Sequence variants of a minibinder against a GCN5 family acetyltransferase

The target is a GCN5 family acetyltransferase from Actinomycetes.

Target sequence: MSPRTPEPFATPRLHALPLRVEYAAEMAAVLSDPALHTFTGGLPETPESLRARYTRQTAGSPDSAELWWNWVLRSGDALVGYVQATVRGDRAEIAWVVGVPWQGRGYAGEAARGLVAYLRESGVRTVIAHIHPEHTASAAVAAGAGLTRTGEWEDGEERWGLGL

Starting binder sequence: GIEEQVRGLYWEDEDGEFHLKPESAEDPAILAAYWKYRRAMRNHFRQVGPNDSPESKAVYAAIGDQFQAALAEILEAQ

Here is the predicted structure of the unmutated complex.
């Protein structure tokens, strides 16, 4: 039985903190670079739009069979990104984002490994992610977290999977 | 014009979602733009679920606008 709200977890350099609406102001700056949307599309968030989004995300899924687990990532005194898991039963789909100023430091890989470990301890048995074939950095992160390519595709992204 | 050509590449369902016509999918750039549109729609839905608020509808509309602009850019480059 997985909790509606996730617990915090840590990695060697990161604290993964359950999402709170109060993080929106700082996270708006972290997520401001349009380069983060090269493969996903969408618009950069303003502080106001991100606050609205975090209010909805922290309220949780309206589907009782589904959990929305979101964390911001803190390194020292700064927020540097986020990880998330959408959990249904014993299956989770994960995603990760590190803000452009903090990329290239191994944070995404470290965070993804920490998230997988958290999900394993929470009773999740299957982890998936969808990754654009040209997004080589994300593919390296997924591989480093133990995921492998499945050959299945969704909207131009390949599904990666891991059995726990 | 360009706007008419763009509208000729896709159709819009009852819920306002865009669907690429089969012949349009033969152009790799157009198909890639459509997949990016689909991913943005899915990402927003994953963040907020079935959410009919004005704010959510505005985000979906903006994603649609991005798609149409990307198609116009592609057609003008050809």
């Amino acid at each position: 039985m997985s909790p509606r709200t996730p617990e915090p977890f840590a990695t060697p350099r990161l604290h993964a903190l359950p999402l709170r609406v109060e993080y929106a102001a700082e996270m708006a700056a972290v997520l401001s670079d349009p380069a983060l949307h090269t493969f996903t599309g969408g618009l950069p968030e303003t502080p106001e739009s991100l606050r609205a989004r975090y209010t909805r995300q922290t309220a949780g899924s309206p589907d009782s069979a589904e959990l929305w687990w979101n964390w911001v990532l803190r390194s020292g005194d700064a927020l540097v990104g986020y990880v998330q898991a959408t959990v249904r039963g014993d299956r989770a789909e994960i995603a990760w984002v590190v803000g452009v100023p903090w990329q290239g430091r191994g944070y995404a890989g470290e965070a993804a490994r920490g998230l997988v470990a958290y999900l394993r301890e929470s009773g999740v048995r299957t982890v998936i992610a969808h990754i654009h074939p040209e997004h080589t950095a994300s593919a390296a992160v997924a591989a480093g977290a133990g995921l492998t390519r499945t050959g299945e595709w969704e909207d131009g992204e390949e599904r990666w999977g891991l059995g726990l | 014009g360009i706007e008419e050509q763009v509208r000729g590449l896709y159709w819009e369902d009852e819920d306002g979602e865009f669907h690429l016509k089969p012949e349009s999918a033969e152009d790799p750039a157009i198909l890639a733009a459509y997949w990016k549109y689909r991913r943005a729609m899915r990402n927003h839905f994953r963040q907020v679920g079935p959410n009919d608020s004005p704010e959510s509808k505005a985000v979906y509309a903006a994603i649609g606008d991005q798609f149409q602009a990307a198609l116009a850019e592609i057609l003008e480059a050809q």

All structures and outcomes described here are computed predictions that have not been checked by measurement.

1. The W35Q change is predicted to help binding relative to the starting design. In the binder's third helix, W35 rests against target loop residues D155 and G156. Glutamine keeps only the D155 contact, while binder N51 comes to touch target R56. A smaller, polar side chain may suit this acidic loop better than a bulky indole. The variant becomes the parent sequence, the design on which new mutations are made and against which they are judged.

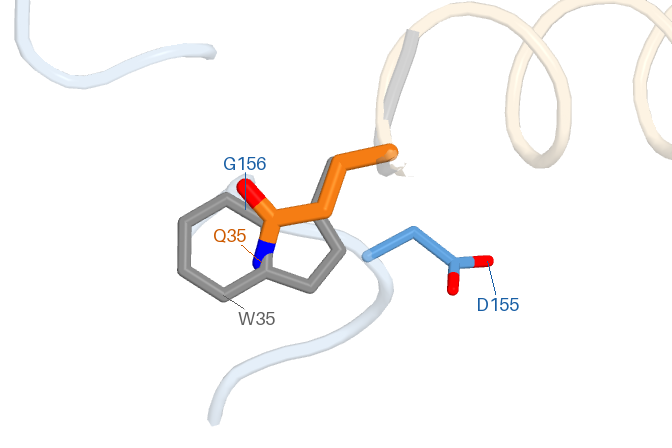
W35Q beside target D155 and G156, with the old side chain in gray, the new one in orange and target residues in blue. Dashes in these pictures mark polar contacts in a single prediction; the discussion ignores those that don't recur across predictions.

2. Q66N renders the binder about as potent as the parent sequence in the prediction. Binder Q66, in the fourth helix, lies against target G42 and hydrogen-bonds to its backbone. Asparagine, one carbon shorter, loses that bond and only grazes target L43, while binder V48 picks up a contact with target R53. The hydrogen bond therefore seems dispensable, at least when a small amide takes over. Q66 stays.

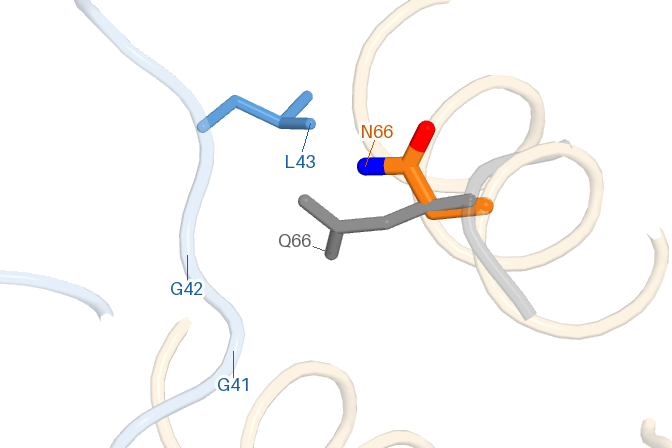
Q66N with target G41, G42 and L43.

3. Predicted binding to the target under Q35D is impaired. Binder Q35 touches target D155, but the variant cannot be placed reliably on the target, so its contacts are unknown. A plausible cause is repulsion between the new carboxylate and that of D155: a polar replacement also needs a charge its neighbors tolerate. The mutation is dropped.

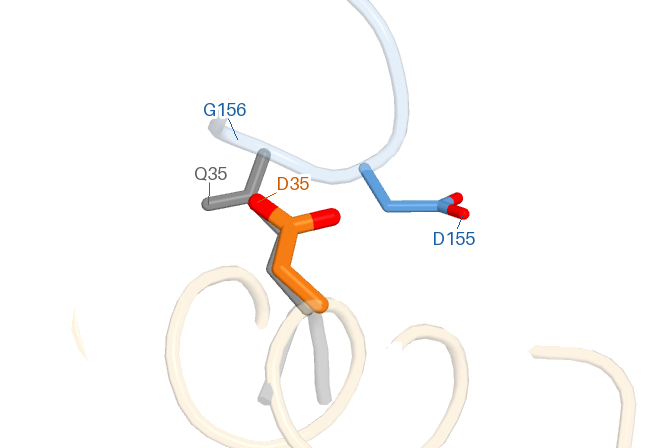
Q35D with target D155 and G156.

4. If R39L is tested, it is expected to come out far behind the parent sequence. From the third helix, binder R39 hydrogen-bonds to the backbone of target F39 and D155 and forms a salt bridge with target E157. Leucine's side chain can do neither, and the variant has no dependable binding position. The arginine probably anchors the helix by linking separate target loops, and it is retained.

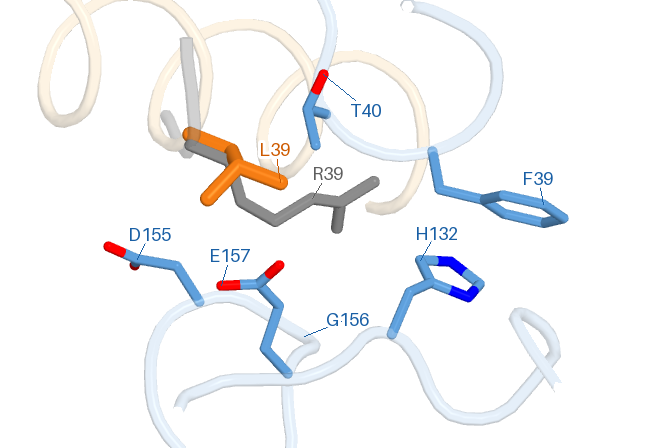
R39L among target residues including F39, D155 and E157.

5. P50R is worth a look, because it improves predicted binding. Binder P50, in the loop after the third helix, touches target P62, whereas the arginine finds no lasting partner. Nearby, binder V48 gains a contact with target R53 and binder N51 loses its contact with target R56. Removing proline's backbone constraint may let the loop settle differently, though the contacts offer no clear explanation. P50R joins W35Q in the parent sequence.

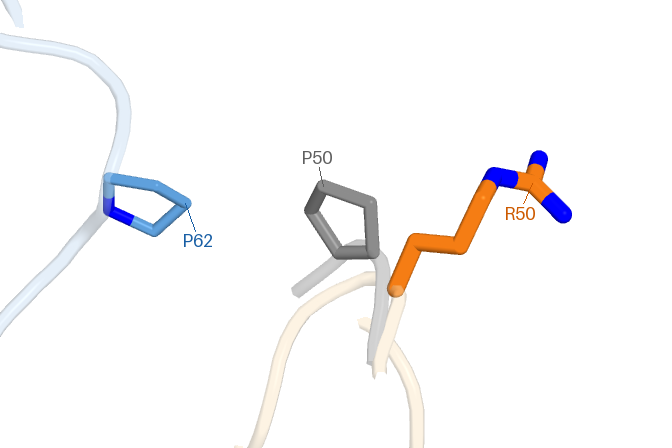
P50R with target P62.

6. The K36N/R42Q/G49W/I63T change is predicted to hurt binding severely. In the parent sequence, binder K36 hydrogen-bonds to the backbone of target T38 and touches target G41, and binder R42 forms salt bridges with target E154 and D155. Binder G49 and I63 only brush target W68 and G42, respectively. No trustworthy complex emerges for the variant. Losing positive side chains from the third helix could be responsible, as could replacing a loop glycine with tryptophan, but the effects cannot be separated. None of the mutations is kept.

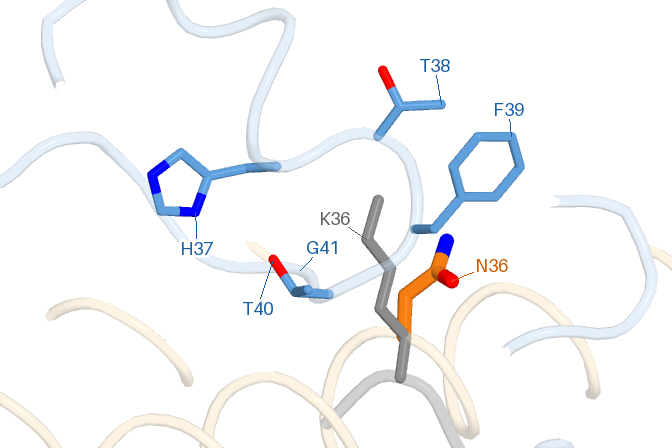
K36N beside the target stretch from H37 to G41.

7. Q47V renders the binder more potent in the model. Binder Q47, late in the third helix, hydrogen-bonds to target R53 and lies against both R53 and target Q57. Valine keeps only the Q57 contact, but the helix gains elsewhere: binder R39 touches target D155, binder R42 pairs with target E157, and binder R46 hydrogen-bonds to target Q84. The benefit may thus come from how the whole helix sits. Q47V enters the parent sequence.

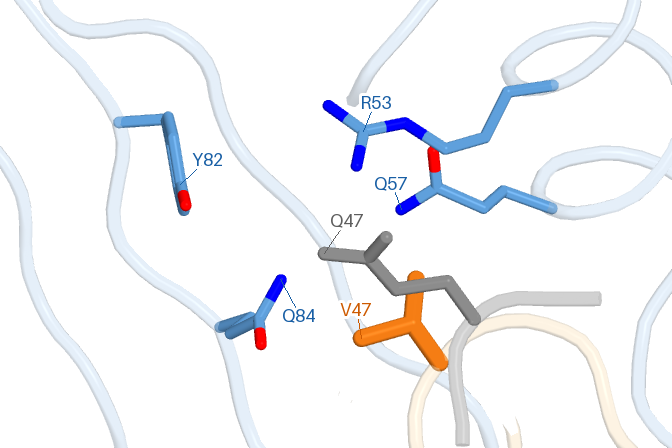
Q47V with target R53, Q57, Y82 and Q84.

8. Computed binding under F18Y/V47Q/Y60R/Q68R is improved. Returning binder position 47 to glutamine restores its hydrogen bond and packing with target R53, while binder R46 loses its bond to target Q84. Binder position 18, in the second strand, and positions 60 and 68, in the fourth helix, have no persistent target contact before or after. Since valine was preferred as a single mutation, the gain may stem from these others, perhaps through the binder's fold or overall charge, but no one mutation can be credited. The whole set is adopted as the parent sequence.

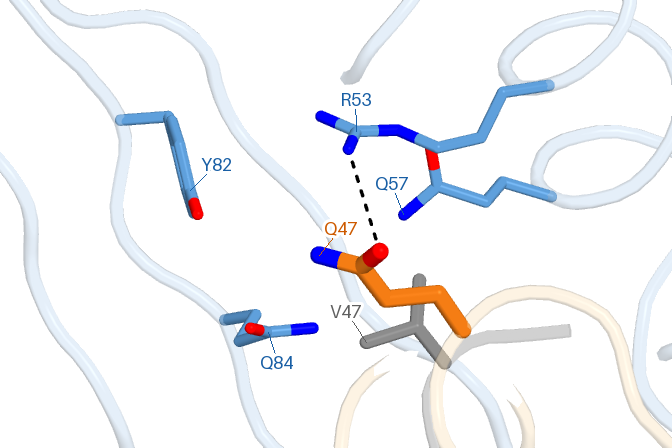
V47Q with target R53, Q57, Y82 and Q84.

9. If V48W is tested, it is expected to come out roughly level with the parent sequence. At the end of the third helix, binder V48 sits against target R53 and R56. Tryptophan keeps both and also reaches target A52. Meanwhile, binder R39 gains a salt bridge with target E157 and binder R46 loses touch with target T86. There appears to be room for a large ring here, but no net reward for it. V48 stays.

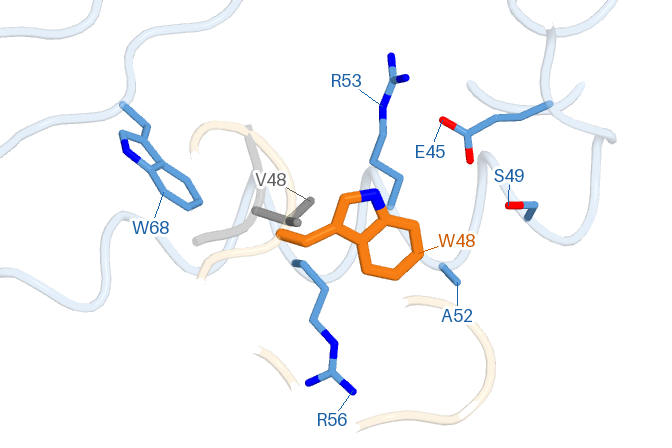
V48W among target residues including A52, R53 and R56.

10. R38A/R46H/A62E/I63L is worth a look, because it greatly impairs predicted binding. Binder A38 still touches target D155 but lacks arginine's salt bridge. Binder H46 hydrogen-bonds to target T86 but gives up the salt bridge with target E93. In the fourth helix, binder V59, E62 and L63 settle against target L43, while binder Q66 loses its packing with target G42. Binder R39 gains a salt bridge with target E157. The lost charge pairs plausibly outweigh these additions, although no mutation is isolated. The parent sequence is unchanged.

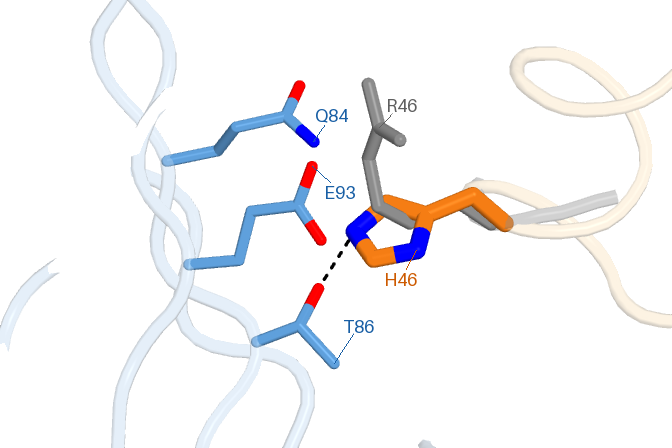
R46H with target Q84, T86 and E93.

11. The R42Y change is predicted to hurt binding badly. Binder R42 lies along target E154 and forms salt bridges with it and target D155. With tyrosine, the model finds no convincing placement for the binder. A rigid, neutral ring is presumably a poor substitute for a flexible, positive side chain beside these carboxylates. This single mutation also suggests that losing R42 contributed to the result of variant 6. R42 is retained.

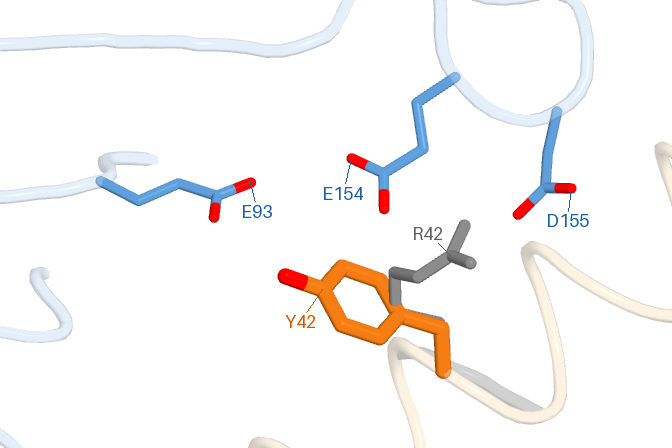
R42Y, laid onto the parent sequence's pose, with target E93, E154 and D155.

12. K36Q/R38Q/R39M/Q66I renders the binder far less potent in the prediction. In the parent sequence, hydrogen bonds to the target backbone run from binder K36 to T38, from binder R39 to F39 and D155, and from binder Q66 to G42. Binder R38 pairs with the charge of target D155. The variant's binding geometry is uncertain. Given the result for R39L, losing R39 might be enough, but the other mutations may contribute. All are discarded.

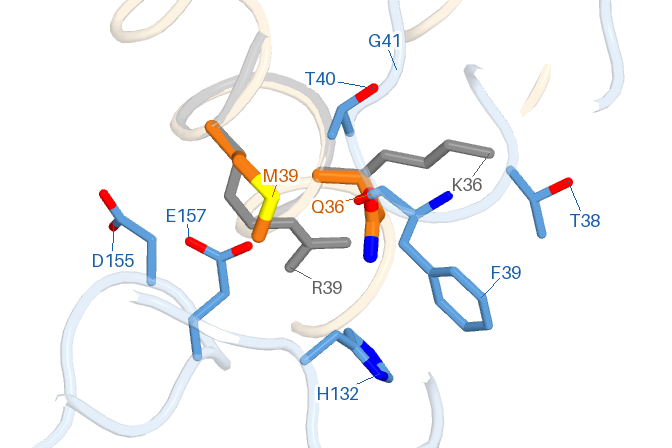
R39M and K36Q, laid onto the parent sequence's pose, with target residues including T38, F39, G41, D155 and E157.

13. Modelled binding under Q35D/R46K/A62I/Q66G is strongly impaired. Beforehand, binder Q35 touches target D155, binder R46 meets target T86 and pairs with target E93, binder A62 skims target L43, and binder Q66 bonds to target G42. Afterward, there is no reliable complex to inspect. Q35D is already unfavorable alone. In addition, lysine lacks arginine's broad hydrogen-bonding head, and glycine tends to destabilize helices, so several causes are possible. The parent sequence stands.

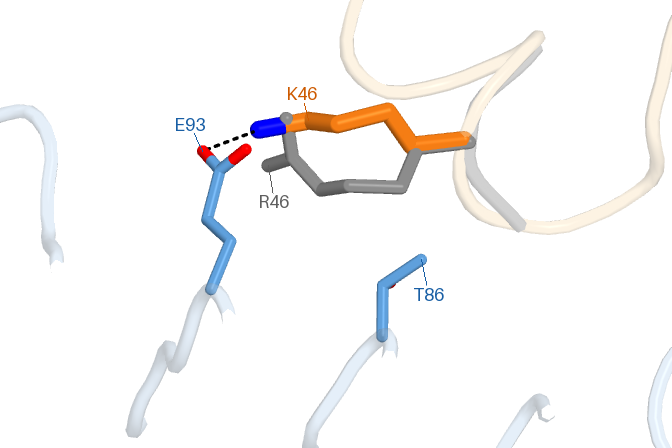
R46K with target T86 and E93.

14. If Q66Y is tested, it is expected to fall far behind the parent sequence. Tyrosine trades glutamine's hydrogen bond and packing at target G42 for contact with target L43. The third helix changes partners too: binder Q47 lets go of target R53, which hydrogen-bonds to binder H44 instead, and binder R46 exchanges its contact with target T86 for a bond to target Q84. Because Q66N loses the G42 bond harmlessly, the likelier problem is that the bulky ring disturbs how the binder sits. Q66 is kept.

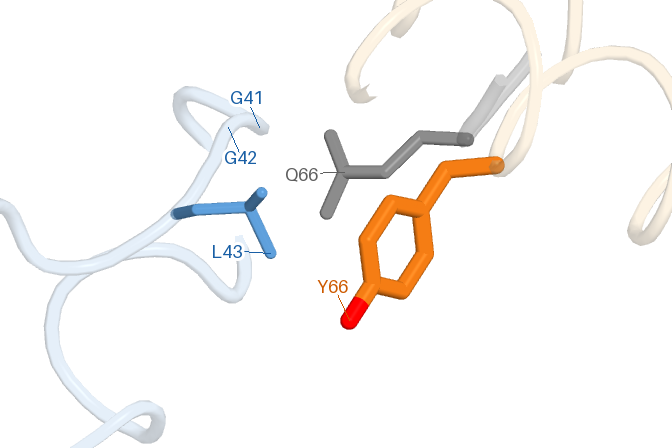
Q66Y with target G41, G42 and L43.

15. R39H is worth a look, because it sharply impairs predicted binding. Binder R39 bonds to the backbone of target F39 and D155 and rests against target D155 and E157. The histidine variant yields no well-defined complex. Histidine can form hydrogen bonds, but it is shorter and mostly uncharged. Together with R39L, this suggests that the site needs arginine's reach, charge or both. The mutation is not carried forward.

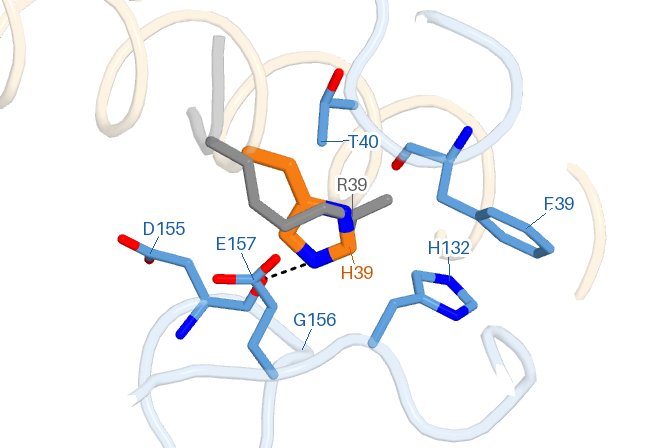
R39H among target residues including F39, D155 and E157.

16. The Q66M change is predicted to hurt binding. Methionine preserves glutamine's packing against target G42 and adds contact with target L43, which binder A62 now also meets more fully. The hydrogen bond to G42 is gone. Asparagine also lacks that bond and is tolerated, so the position seems to prefer a polar amide to extra hydrophobic contact. The parent sequence keeps Q66.

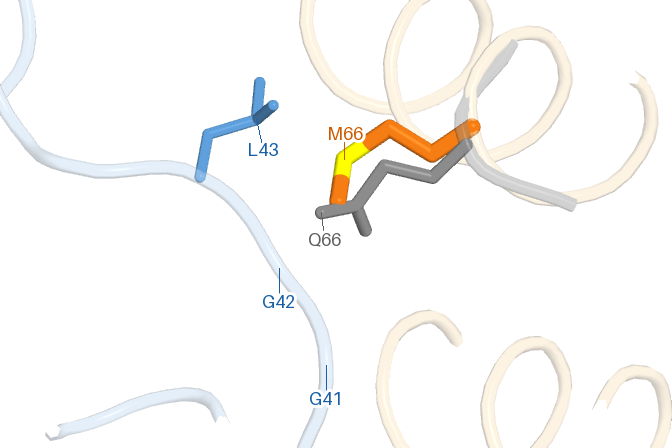
Q66M with target G41, G42 and L43.

17. Q66F renders the binder much less potent in the model. Like tyrosine, phenylalanine leaves target G42 for target L43, while binder Q47 loses target R53 and binder R46 loses target T86. New contacts, from binder N43 to the backbone of target T40 and from binder H44 to target E45 and R53, do not compensate. The similar behavior of the two rings points to aromatic bulk as the cause, rather than tyrosine's hydroxyl. The mutation is dropped.

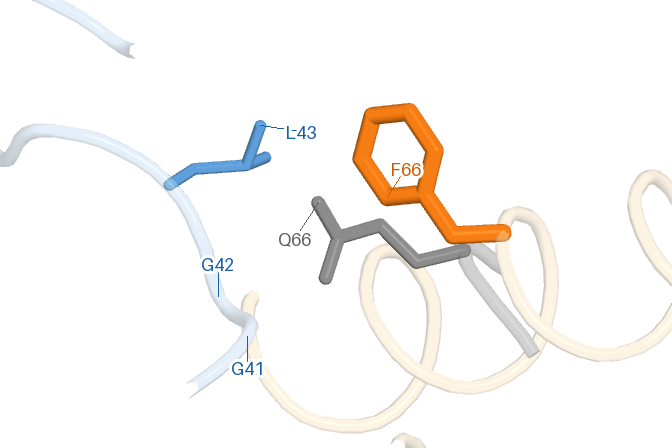
Q66F with target G41, G42 and L43.

The best design overall is variant 8, which carries F18Y/W35Q/P50R/Y60R/Q68R relative to the start. It is predicted to bind far better than the starting design, and its interface is modelled with confidence.

Final binder sequence: GIEEQVRGLYWEDEDGEYHLKPESAEDPAILAAYQKYRRAMRNHFRQVGRNDSPESKAVRAAIGDQFRAALAEILEAQ

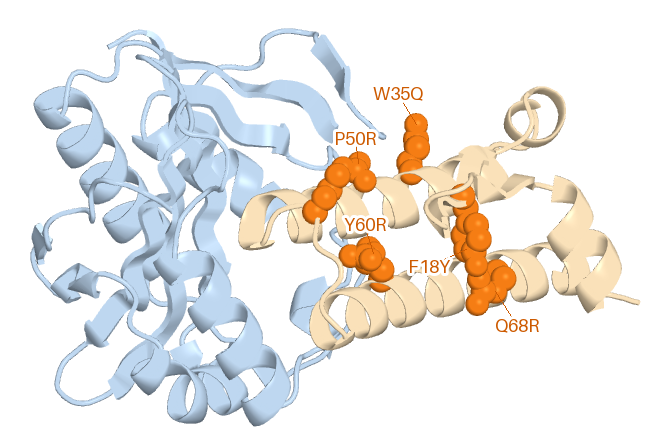
The final complex, with the target in pale blue, the binder in pale orange and the side chains that differ from the start as orange spheres.

The predictions favor a binder whose third helix presents long, positive side chains to the target's acidic residues and loop backbones. The clearest cases are binder R39, which bonds to the backbone of target F39 and D155, and binder R42, which pairs with target E154 and D155. Binder K36, R38 and R46, facing target T38, D155 and E93 respectively, also look worth keeping, although they are changed only in combinations. Binder A40 adds a backbone hydrogen bond with target T40, and binder S53 and E55 engage target R56, but none of these is varied.

Around that core, the predictions favor neutral glutamine at binder position 35, arginine over proline at 50, and glutamine or asparagine at 66. Binder positions 47 and 48, facing the target helix that carries R53, are more permissive: glutamine and valine each appear in an improved design at 47, and valine and tryptophan perform alike at 48. The changes to avoid are aspartate at 35, methionine or especially an aromatic ring at 66, and replacement of the arginines at 39 and 42.